Side-chain changes in a minibinder against a YchJ-like protein

The target is a YchJ-like middle NTF2-like domain-containing protein from Micrococcaceae.

Target sequence, possibly a single domain of the protein: MSAEACPCGLGLPYAECCGRAHQRFAATGELTAPTAEALMRSRFAAFARLGEADPNHDDGGAESAAMVAYLRATWAAEHRPSAADLTPTPAEPAARFTRLAVLSTQDGGPFQDRGVVEFVAVGEGEGGWFRLHETSRFRRDGGAWVYVDGEVR

Starting binder sequence: NEMAEEILRIVREAYREGIEALEETLEALERRFRDDPGGRGLARALRSLARRIRFAPFLFPFVLKILRKDLKEAEAQ

Predicted structure:
Amino acid sequence: MSAEACPCGLGLPYAECCGRAHQRFAATGELTAPTAEALMRSRFAAFARLGEADPNHDDGGAESAAMVAYLRATWAAEHRPSAADLTPTPAEPAARFTRLAVLSTQDGGPFQDRGVVEFVAVGEGEGGWFRLHETSRFRRDGGAWVYVDGEVR
Amino acid sequence: NEMAEEILRIVREAYREGIEALEETLEALERRFRDDPGGRGLARALRSLARRIRFAPFLFPFVLKILRKDLKEAEAQ
Repeated sequence: MSAEACPCGLGLPYAECCGRAHQRFAATGELTAPTAEALMRSRFAAFARLGEADPNHDDGGAESAAMVAYLRATWAAEHRPSAADLTPTPAEPAARFTRLAVLSTQDGGPFQDRGVVEFVAVGEGEGGWFRLHETSRFRRDGGAWVYVDGEVR
Repeated sequence: NEMAEEILRIVREAYREGIEALEETLEALERRFRDDPGGRGLARALRSLARRIRFAPFLFPFVLKILRKDLKEAEAQ
């Protein structure tokens, strides 16, 4: 397999970018994003991978389950969706995220415990293309960055 | 069923307009069914989805998938 570009848009191969965070979590349960922006980018990449997975292909179901688990583990518990809400089936494939642009950040650094990231994400779902412009809030829970909630702009 | 399909059609149109239109539409549909004994399951499903989108906007692209599942469950009751 050629080196796929990471969906997060930083220009690195997925395996050397957000894929490291995903693989580490799958292997050990450890959440490793060092900043709110890194966490946000890794979550976007997980959504993009979820949308690319073919549940009928050999390992597509396993990848989907791994991405759903990552998304849920990085979601503040009070707003965390069920696995069923996120899990694609052959009859109901996941939305396909295609592009991310991070517009600004406030705080969220390696030694801080709260952060804000403003971004635009676009993709395609059952209802057609979509565009999400959100200012998202992040915090550390137990040392790990998680997505709390956001405001649509 | 005809009602569930009509709800999905209306929500699909709002989805294409964006998340604000979607939230307004889900709330309007919920109000329409809230006091109808035959519509309480539908109203509950609509209210639940609106709340989840409000607090987790990243669910926006999954809204039709979630709603179809929830409406099917409401019809089975």

All structures and binding outcomes here are computer predictions, and none has been measured.

Round 1 makes the mutation Arg68Lys in the binder's fourth helix, where the arginine forms salt bridges with target Glu92 and Glu126. The modelled interaction stays about the same. Lysine keeps both bridges and also rests against Glu92, which suggests that either positive side chain can serve these two acids. The starting design remains the running best.

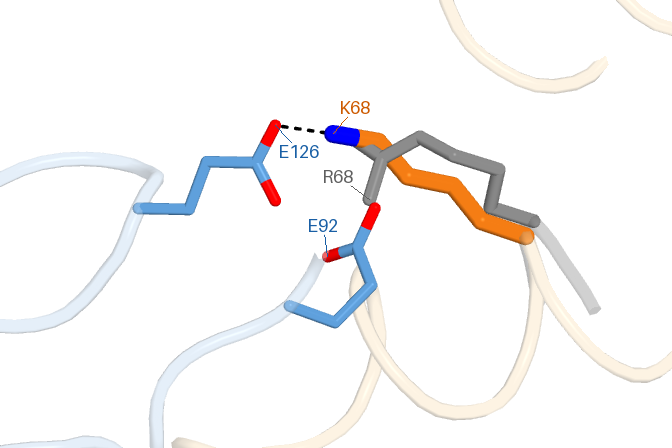
Arg68Lys beside target Glu92 and Glu126, with the old side chain in gray, the new one in orange and target residues in blue. In every panel, a dashed line is a polar contact in that particular model; only those that persist from model to model count as bonds in the text.

Round 2 tries Leu59Met in the binder loop between the third and fourth helices. The leucine lies against target Trp75 and Pro81. There is little change in the modelled interaction, and the mutation is not kept. Methionine holds both contacts and reaches target Leu86, while binder Pro61 picks up target Ala95. One flexible hydrophobic side chain seems able to replace another here, but extra contacts need not bring a benefit.

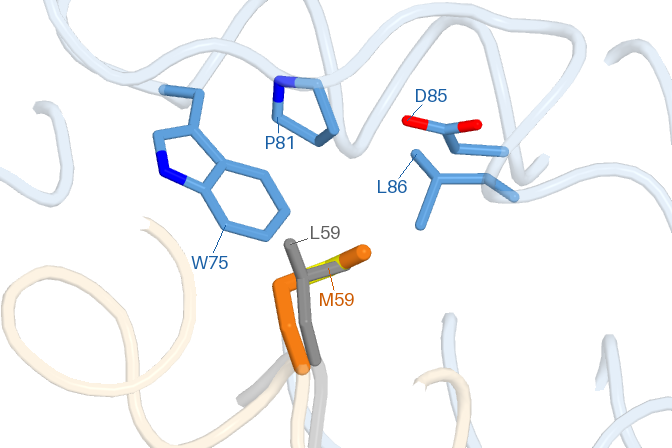
Leu59Met among target Trp75, Pro81, Asp85 and Leu86.

Round 3 combines Pro57Leu and Leu64Phe. The loop proline touches target Glu134, Gly150 and Val152, and the leucine, in the fourth helix, touches target Glu126. The modelled interaction becomes much weaker, so both mutations are dropped. The binder can no longer be placed reliably on the target. Losing proline's rigidity may loosen the loop, or either larger side chain may crowd its neighbors, but the two effects cannot be separated.

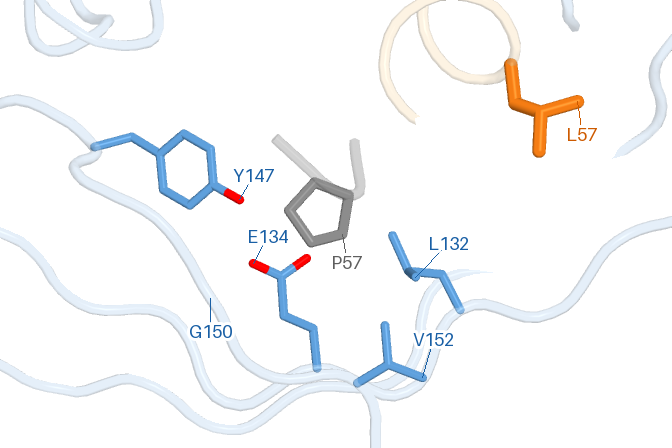
Pro57Leu laid onto the earlier design's pose, near target Glu134, Gly150 and Val152.

In round 4, Phe62Arg replaces a loop ring that sits against target Phe47, Leu50 and Leu86. The result is a far weaker modelled interaction, and phenylalanine stays. With no trustworthy arrangement of the complex, there are no new contacts to read. A long, charged side chain is probably costly among these nonpolar residues, which cannot replace the water it would shed.

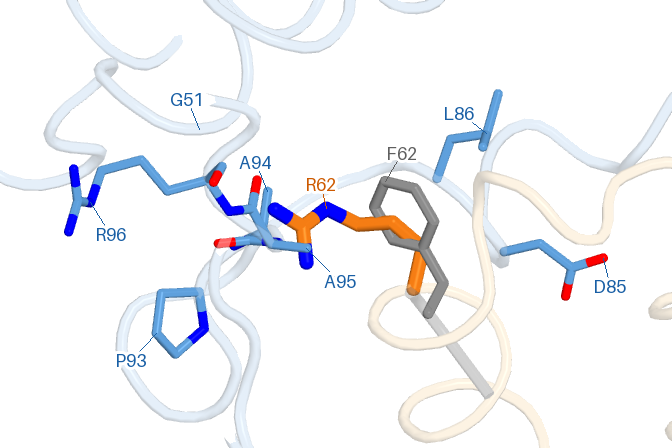
Phe62Arg superimposed on the earlier design's pose, with target Asp85, Leu86, Ala94 and Ala95.

Round 5 tests Leu59His, again changing the leucine that meets target Trp75 and Pro81. The modelled interaction weakens sharply, leaving the starting design as the running best. The binder's position becomes uncertain. Since methionine is tolerated here, the likely difficulty is that histidine's flat, polar ring suits this patch less well than a pliable, oily chain.

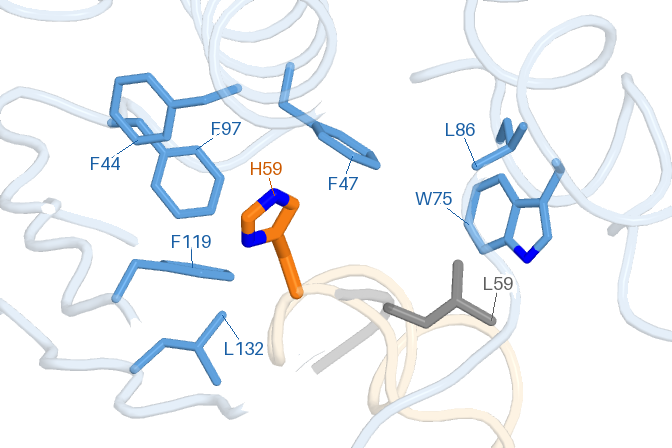
Leu59His with target Phe44, Phe47, Trp75 and Leu86.

Round 6 introduces Phe58Trp in the loop, where the phenylalanine nestles among target Phe47, Phe97, Phe119 and Leu132. The modelled interaction gets stronger, and this variant becomes the running best. Tryptophan keeps the aromatic neighbors, adds target Met40, Phe44, Trp75 and Tyr147, and forms a hydrogen bond to target Glu134. Binder Tyr15 also gains a hydrogen bond to the backbone of target Gly128. The larger indole ring probably fills an aromatic pocket that phenylalanine only partly occupies.

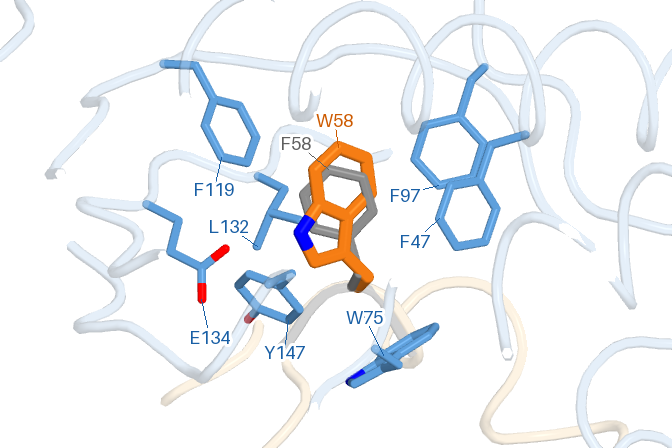
Phe58Trp among target Phe47, Trp75, Phe97, Phe119, Glu134 and Tyr147.

Round 7 makes Phe62Asn. In the running best, this ring touches target Phe47, Leu86, Ala94, Ala95 and Phe97. A weaker modelled interaction follows, and the mutation is set aside. Asparagine only grazes the two alanines. Binder Tyr15 and Trp58 lose their new hydrogen bonds, and Trp58 loses touch with target Trp75. In this setting, the small polar residue appears to give up hydrophobic contact without gaining anything in exchange.

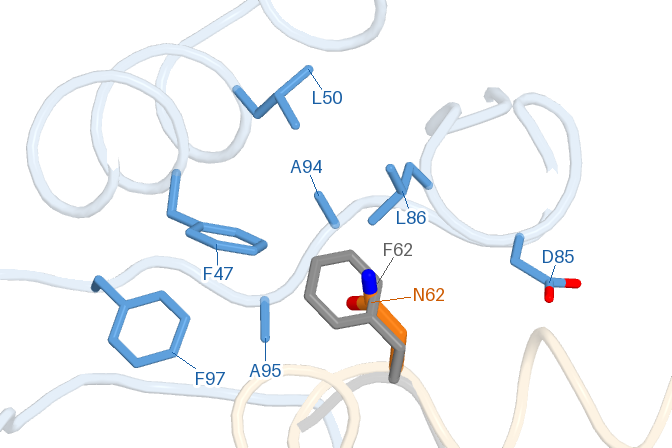
Phe62Asn with target Phe47, Leu86, Ala94, Ala95 and Phe97.

Round 8 turns to Lys65Arg in the fourth helix. The lysine forms hydrogen bonds to the target backbone at Ala84, Asp85 and Thr87, and leans on target Glu92. The modelled interaction is essentially unchanged, so lysine stays. Arginine retains the Asp85 bond and the Glu92 contact, while binder Trp58 and Leu59 lose contact with target Met40 and Trp75, respectively. Either positive hydrogen-bond donor seems adequate beside these backbone carbonyls.

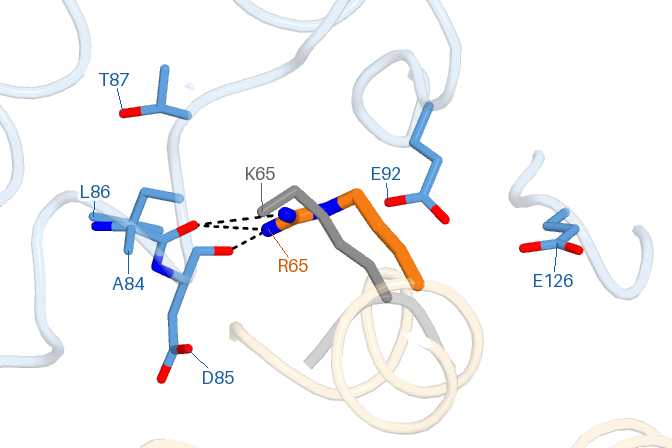
Lys65Arg next to target Ala84, Asp85, Thr87 and Glu92.

In round 9, Leu64Gly removes the side chain that rests on target Glu126. This weakens the modelled interaction and is not carried forward. Glycine hardly reaches Glu126, and binder Tyr15 loses its bond to target Gly128. The lost packing may be responsible, as may glycine's tendency to destabilize a helix.

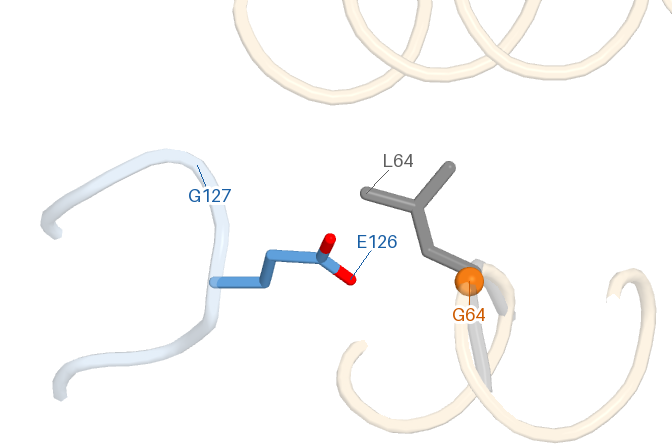
Leu64Gly beside target Glu126 and Gly127.

Round 10 tries Lys69Arg, further along the fourth helix, where the lysine touches target Ala84. The modelled interaction strengthens, and Arg69 joins Trp58 in the running best. Arginine keeps that contact and adds a hydrogen bond to the Ala84 backbone and a salt bridge with target Asp85. Its broad guanidinium group can engage several oxygens at once, which plausibly outweighs the contacts that binder Trp58 and Leu59 lose with target Met40 and Trp75.

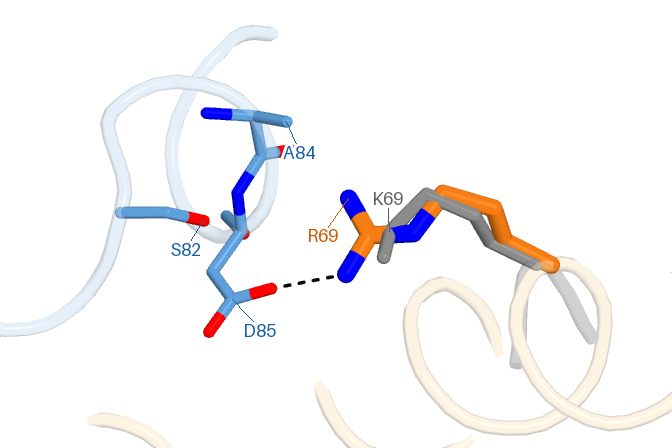
Lys69Arg near target Ser82, Ala84 and Asp85.

Round 11 applies Phe62Asn to this running best, in which the ring meets target Phe47, Leu86, Ala94 and Ala95. This time the modelled interaction gets stronger, and the mutation is kept. Asparagine forms a hydrogen bond to the Ala95 backbone, and binder Tyr15 gains contact with target Phe130. Less favorably, binder Pro61 leaves Ala95, and binder Asp70 comes near the like charge of target Asp85. A satisfied amide may explain the contrast with round 7. The two variants differ only by Lys69Arg, though the contacts do not show how that alters the asparagine's fit.

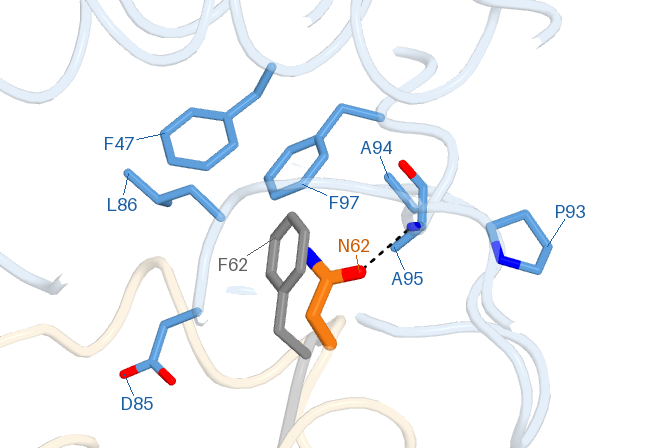
Phe62Asn alongside target Phe47, Leu86, Ala94 and Ala95.

Round 12 makes Pro61Val, at a loop proline lying against target Phe97 and Phe130. The modelled interaction is much weaker, and proline is retained. Valine still touches both rings, but binder Asn62 switches its backbone partner from target Ala95 to Asp85, and binder Tyr15 loses its hold on target Gly128. Proline restricts backbone rotation, so its value may lie in shaping the loop and positioning other residues.

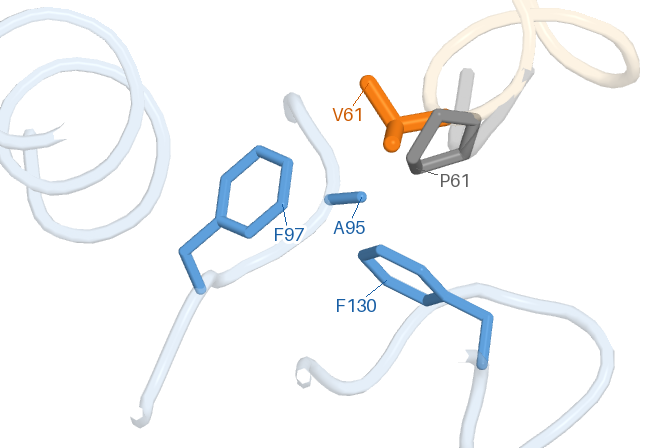
Pro61Val with target Ala95, Phe97 and Phe130.

Round 13 pairs Phe55Glu with Lys65Arg. The phenylalanine, in the third helix, touches target His79, while the lysine bonds to the backbone of target Asp85 and contacts target Glu92. Together they give a stronger modelled interaction, and both enter the running best. Binder Glu55 only brushes target Glu78 and His79. Binder Arg65 bonds to the target backbone at Asp85 and Thr87 and lies along Pro88 and Glu92. Binder Leu59 and Arg68 also gain packing with target Leu86 and Glu92, respectively. The new arginine's contacts offer a plausible explanation, but Lys65Arg alone makes little difference in round 8, so neither mutation can take the credit.

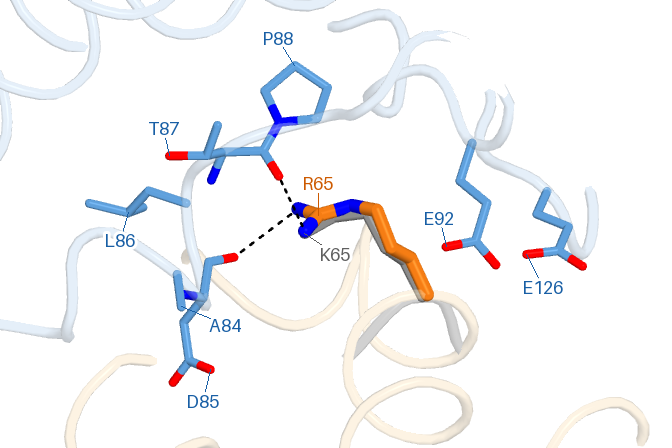
Lys65Arg among target Asp85, Thr87, Pro88 and Glu92.

In round 14, Arg65Ala shortens the side chain that spans target Asp85, Thr87, Pro88 and Glu92. The modelled interaction weakens greatly, so arginine stays. Alanine makes only a hydrogen bond from its own backbone to target Glu126. Binder Arg68 loses its salt bridge with target Glu92, and binder Arg69 takes up that partner while losing its packing on target Ala84. A long hydrogen-bond donor at position 65 seems to anchor this whole group of polar contacts.

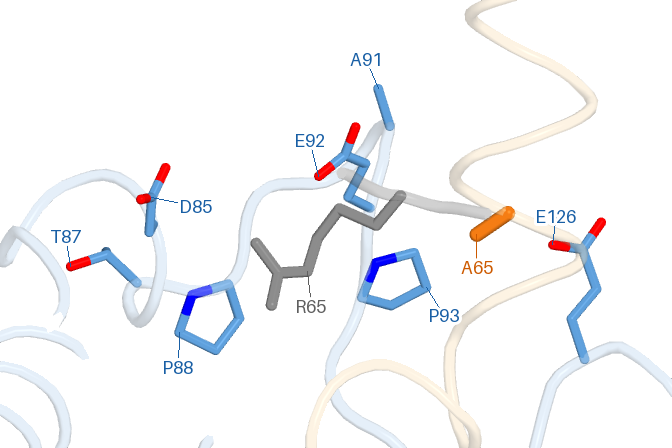
Arg65Ala with target Asp85, Thr87, Pro88, Glu92 and Glu126.

Round 15 combines Ala56Asn and Trp58Phe in the loop. The alanine touches target Trp75, and the tryptophan occupies the aromatic pocket. The modelled interaction comes out weaker, and neither mutation is kept. Asparagine adds hydrogen bonds to target Trp75 and the backbone of target His79, but phenylalanine fails to reach target Phe44, Trp75 and Tyr147. Poorer pocket filling would agree with round 6, although the asparagine's own effect is unknown.

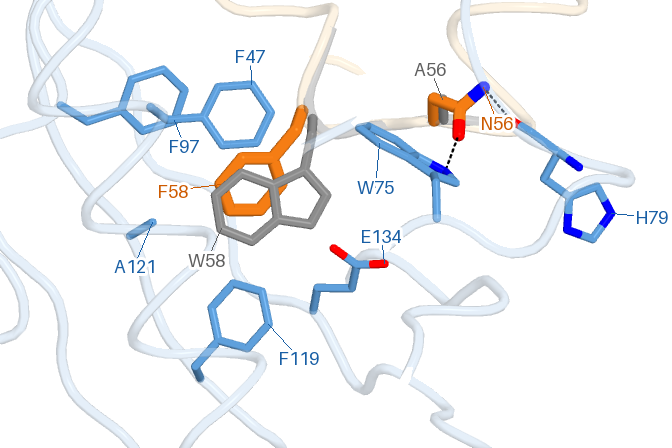
Trp58Phe and Ala56Asn with target Phe47, Trp75, His79, Phe97 and Phe119.

Round 16 makes Pro61Leu and Arg65Gly, replacing the proline against target Phe97 and Phe130 and the arginine bonded to target Asp85 and Thr87. A much weaker modelled interaction leaves the running best unchanged. Leucine keeps both rings and adds target Phe47 and Ala95, with a backbone-to-backbone hydrogen bond to the latter. Glycine scarcely meets target Thr89 and Glu92. Some contacts appear elsewhere, but binder Tyr15 and Ile19 lose target Gly128 and Val152, respectively. Rounds 12 and 14 suggest that either mutation could be costly.

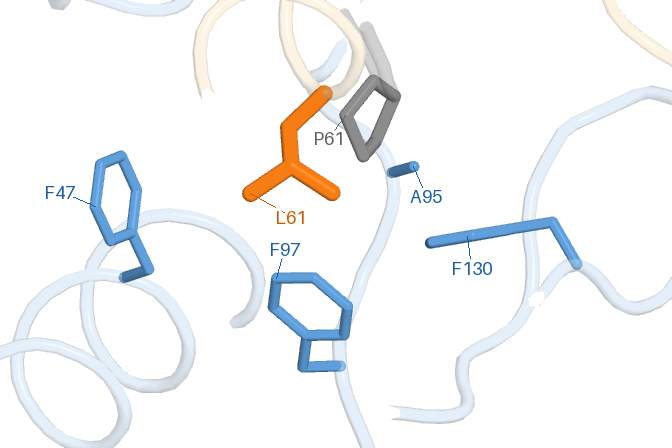
Pro61Leu among target Phe47, Ala95, Phe97 and Phe130.

Round 17 tests Arg12Glu with Arg65Tyr. Binder Arg12, in the first helix, forms a salt bridge with target Glu126, and binder Arg65 engages target Asp85, Thr87, Pro88 and Glu92. The modelled interaction gets far weaker, and both mutations are discarded. No dependable placement of the binder emerges. Glutamate may repel Glu126, and tyrosine may be unable to reproduce arginine's hydrogen bonds, but their shares are unresolved.

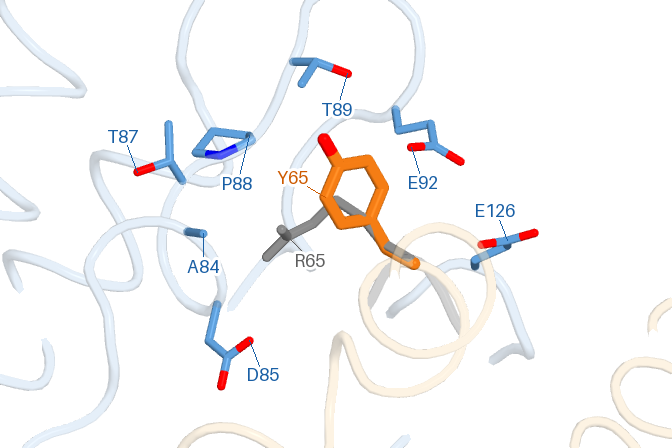
Arg65Tyr overlaid on the earlier design's pose, near target Asp85, Thr87, Pro88 and Glu92.

The best design overall is the round 13 variant, which carries Phe55Glu, Phe58Trp, Phe62Asn, Lys65Arg and Lys69Arg. Its modelled interaction is much stronger than that of the starting design, and its interface is predicted with confidence.

Its sequence: NEMAEEILRIVREAYREGIEALEETLEALERRFRDDPGGRGLARALRSLARRIREAPWLFPNVLRILRRDLKEAEAQ

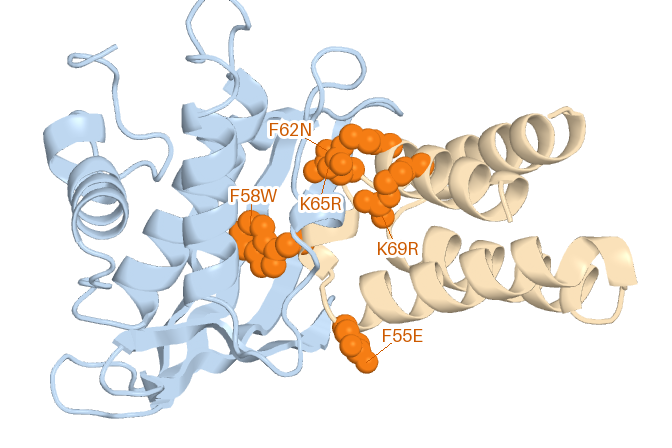
The whole final complex, with the target in pale blue, the binder in pale orange and side chains that differ from the start as orange spheres.

Against this target, the predictions favor a firmly shaped hydrophobic loop followed by a positively charged helix. In the loop, binder Trp58 fills the pocket lined by target Phe44, Phe47, Trp75, Phe97, Phe119, Leu132 and Tyr147. Binder position 59 suits leucine or methionine, and position 61 prefers proline, as 57 may too. Position 62 depends on context, with asparagine favored over phenylalanine where it bonds to the backbone of target Ala95.

Along the binder's fourth helix, the predictions favor leucine at 64, a long positive side chain at 65, arginine or lysine at 68, and arginine at 69. These face target Asp85, Glu92, Glu126 and nearby backbone carbonyls. The single changes they disfavor are histidine at 59, valine at 61, arginine at 62, glycine at 64 and alanine at 65. Glutamate at 12, leucine at 57 or 61, phenylalanine at 64, and glycine or tyrosine at 65 also look risky, though each is seen only alongside another mutation.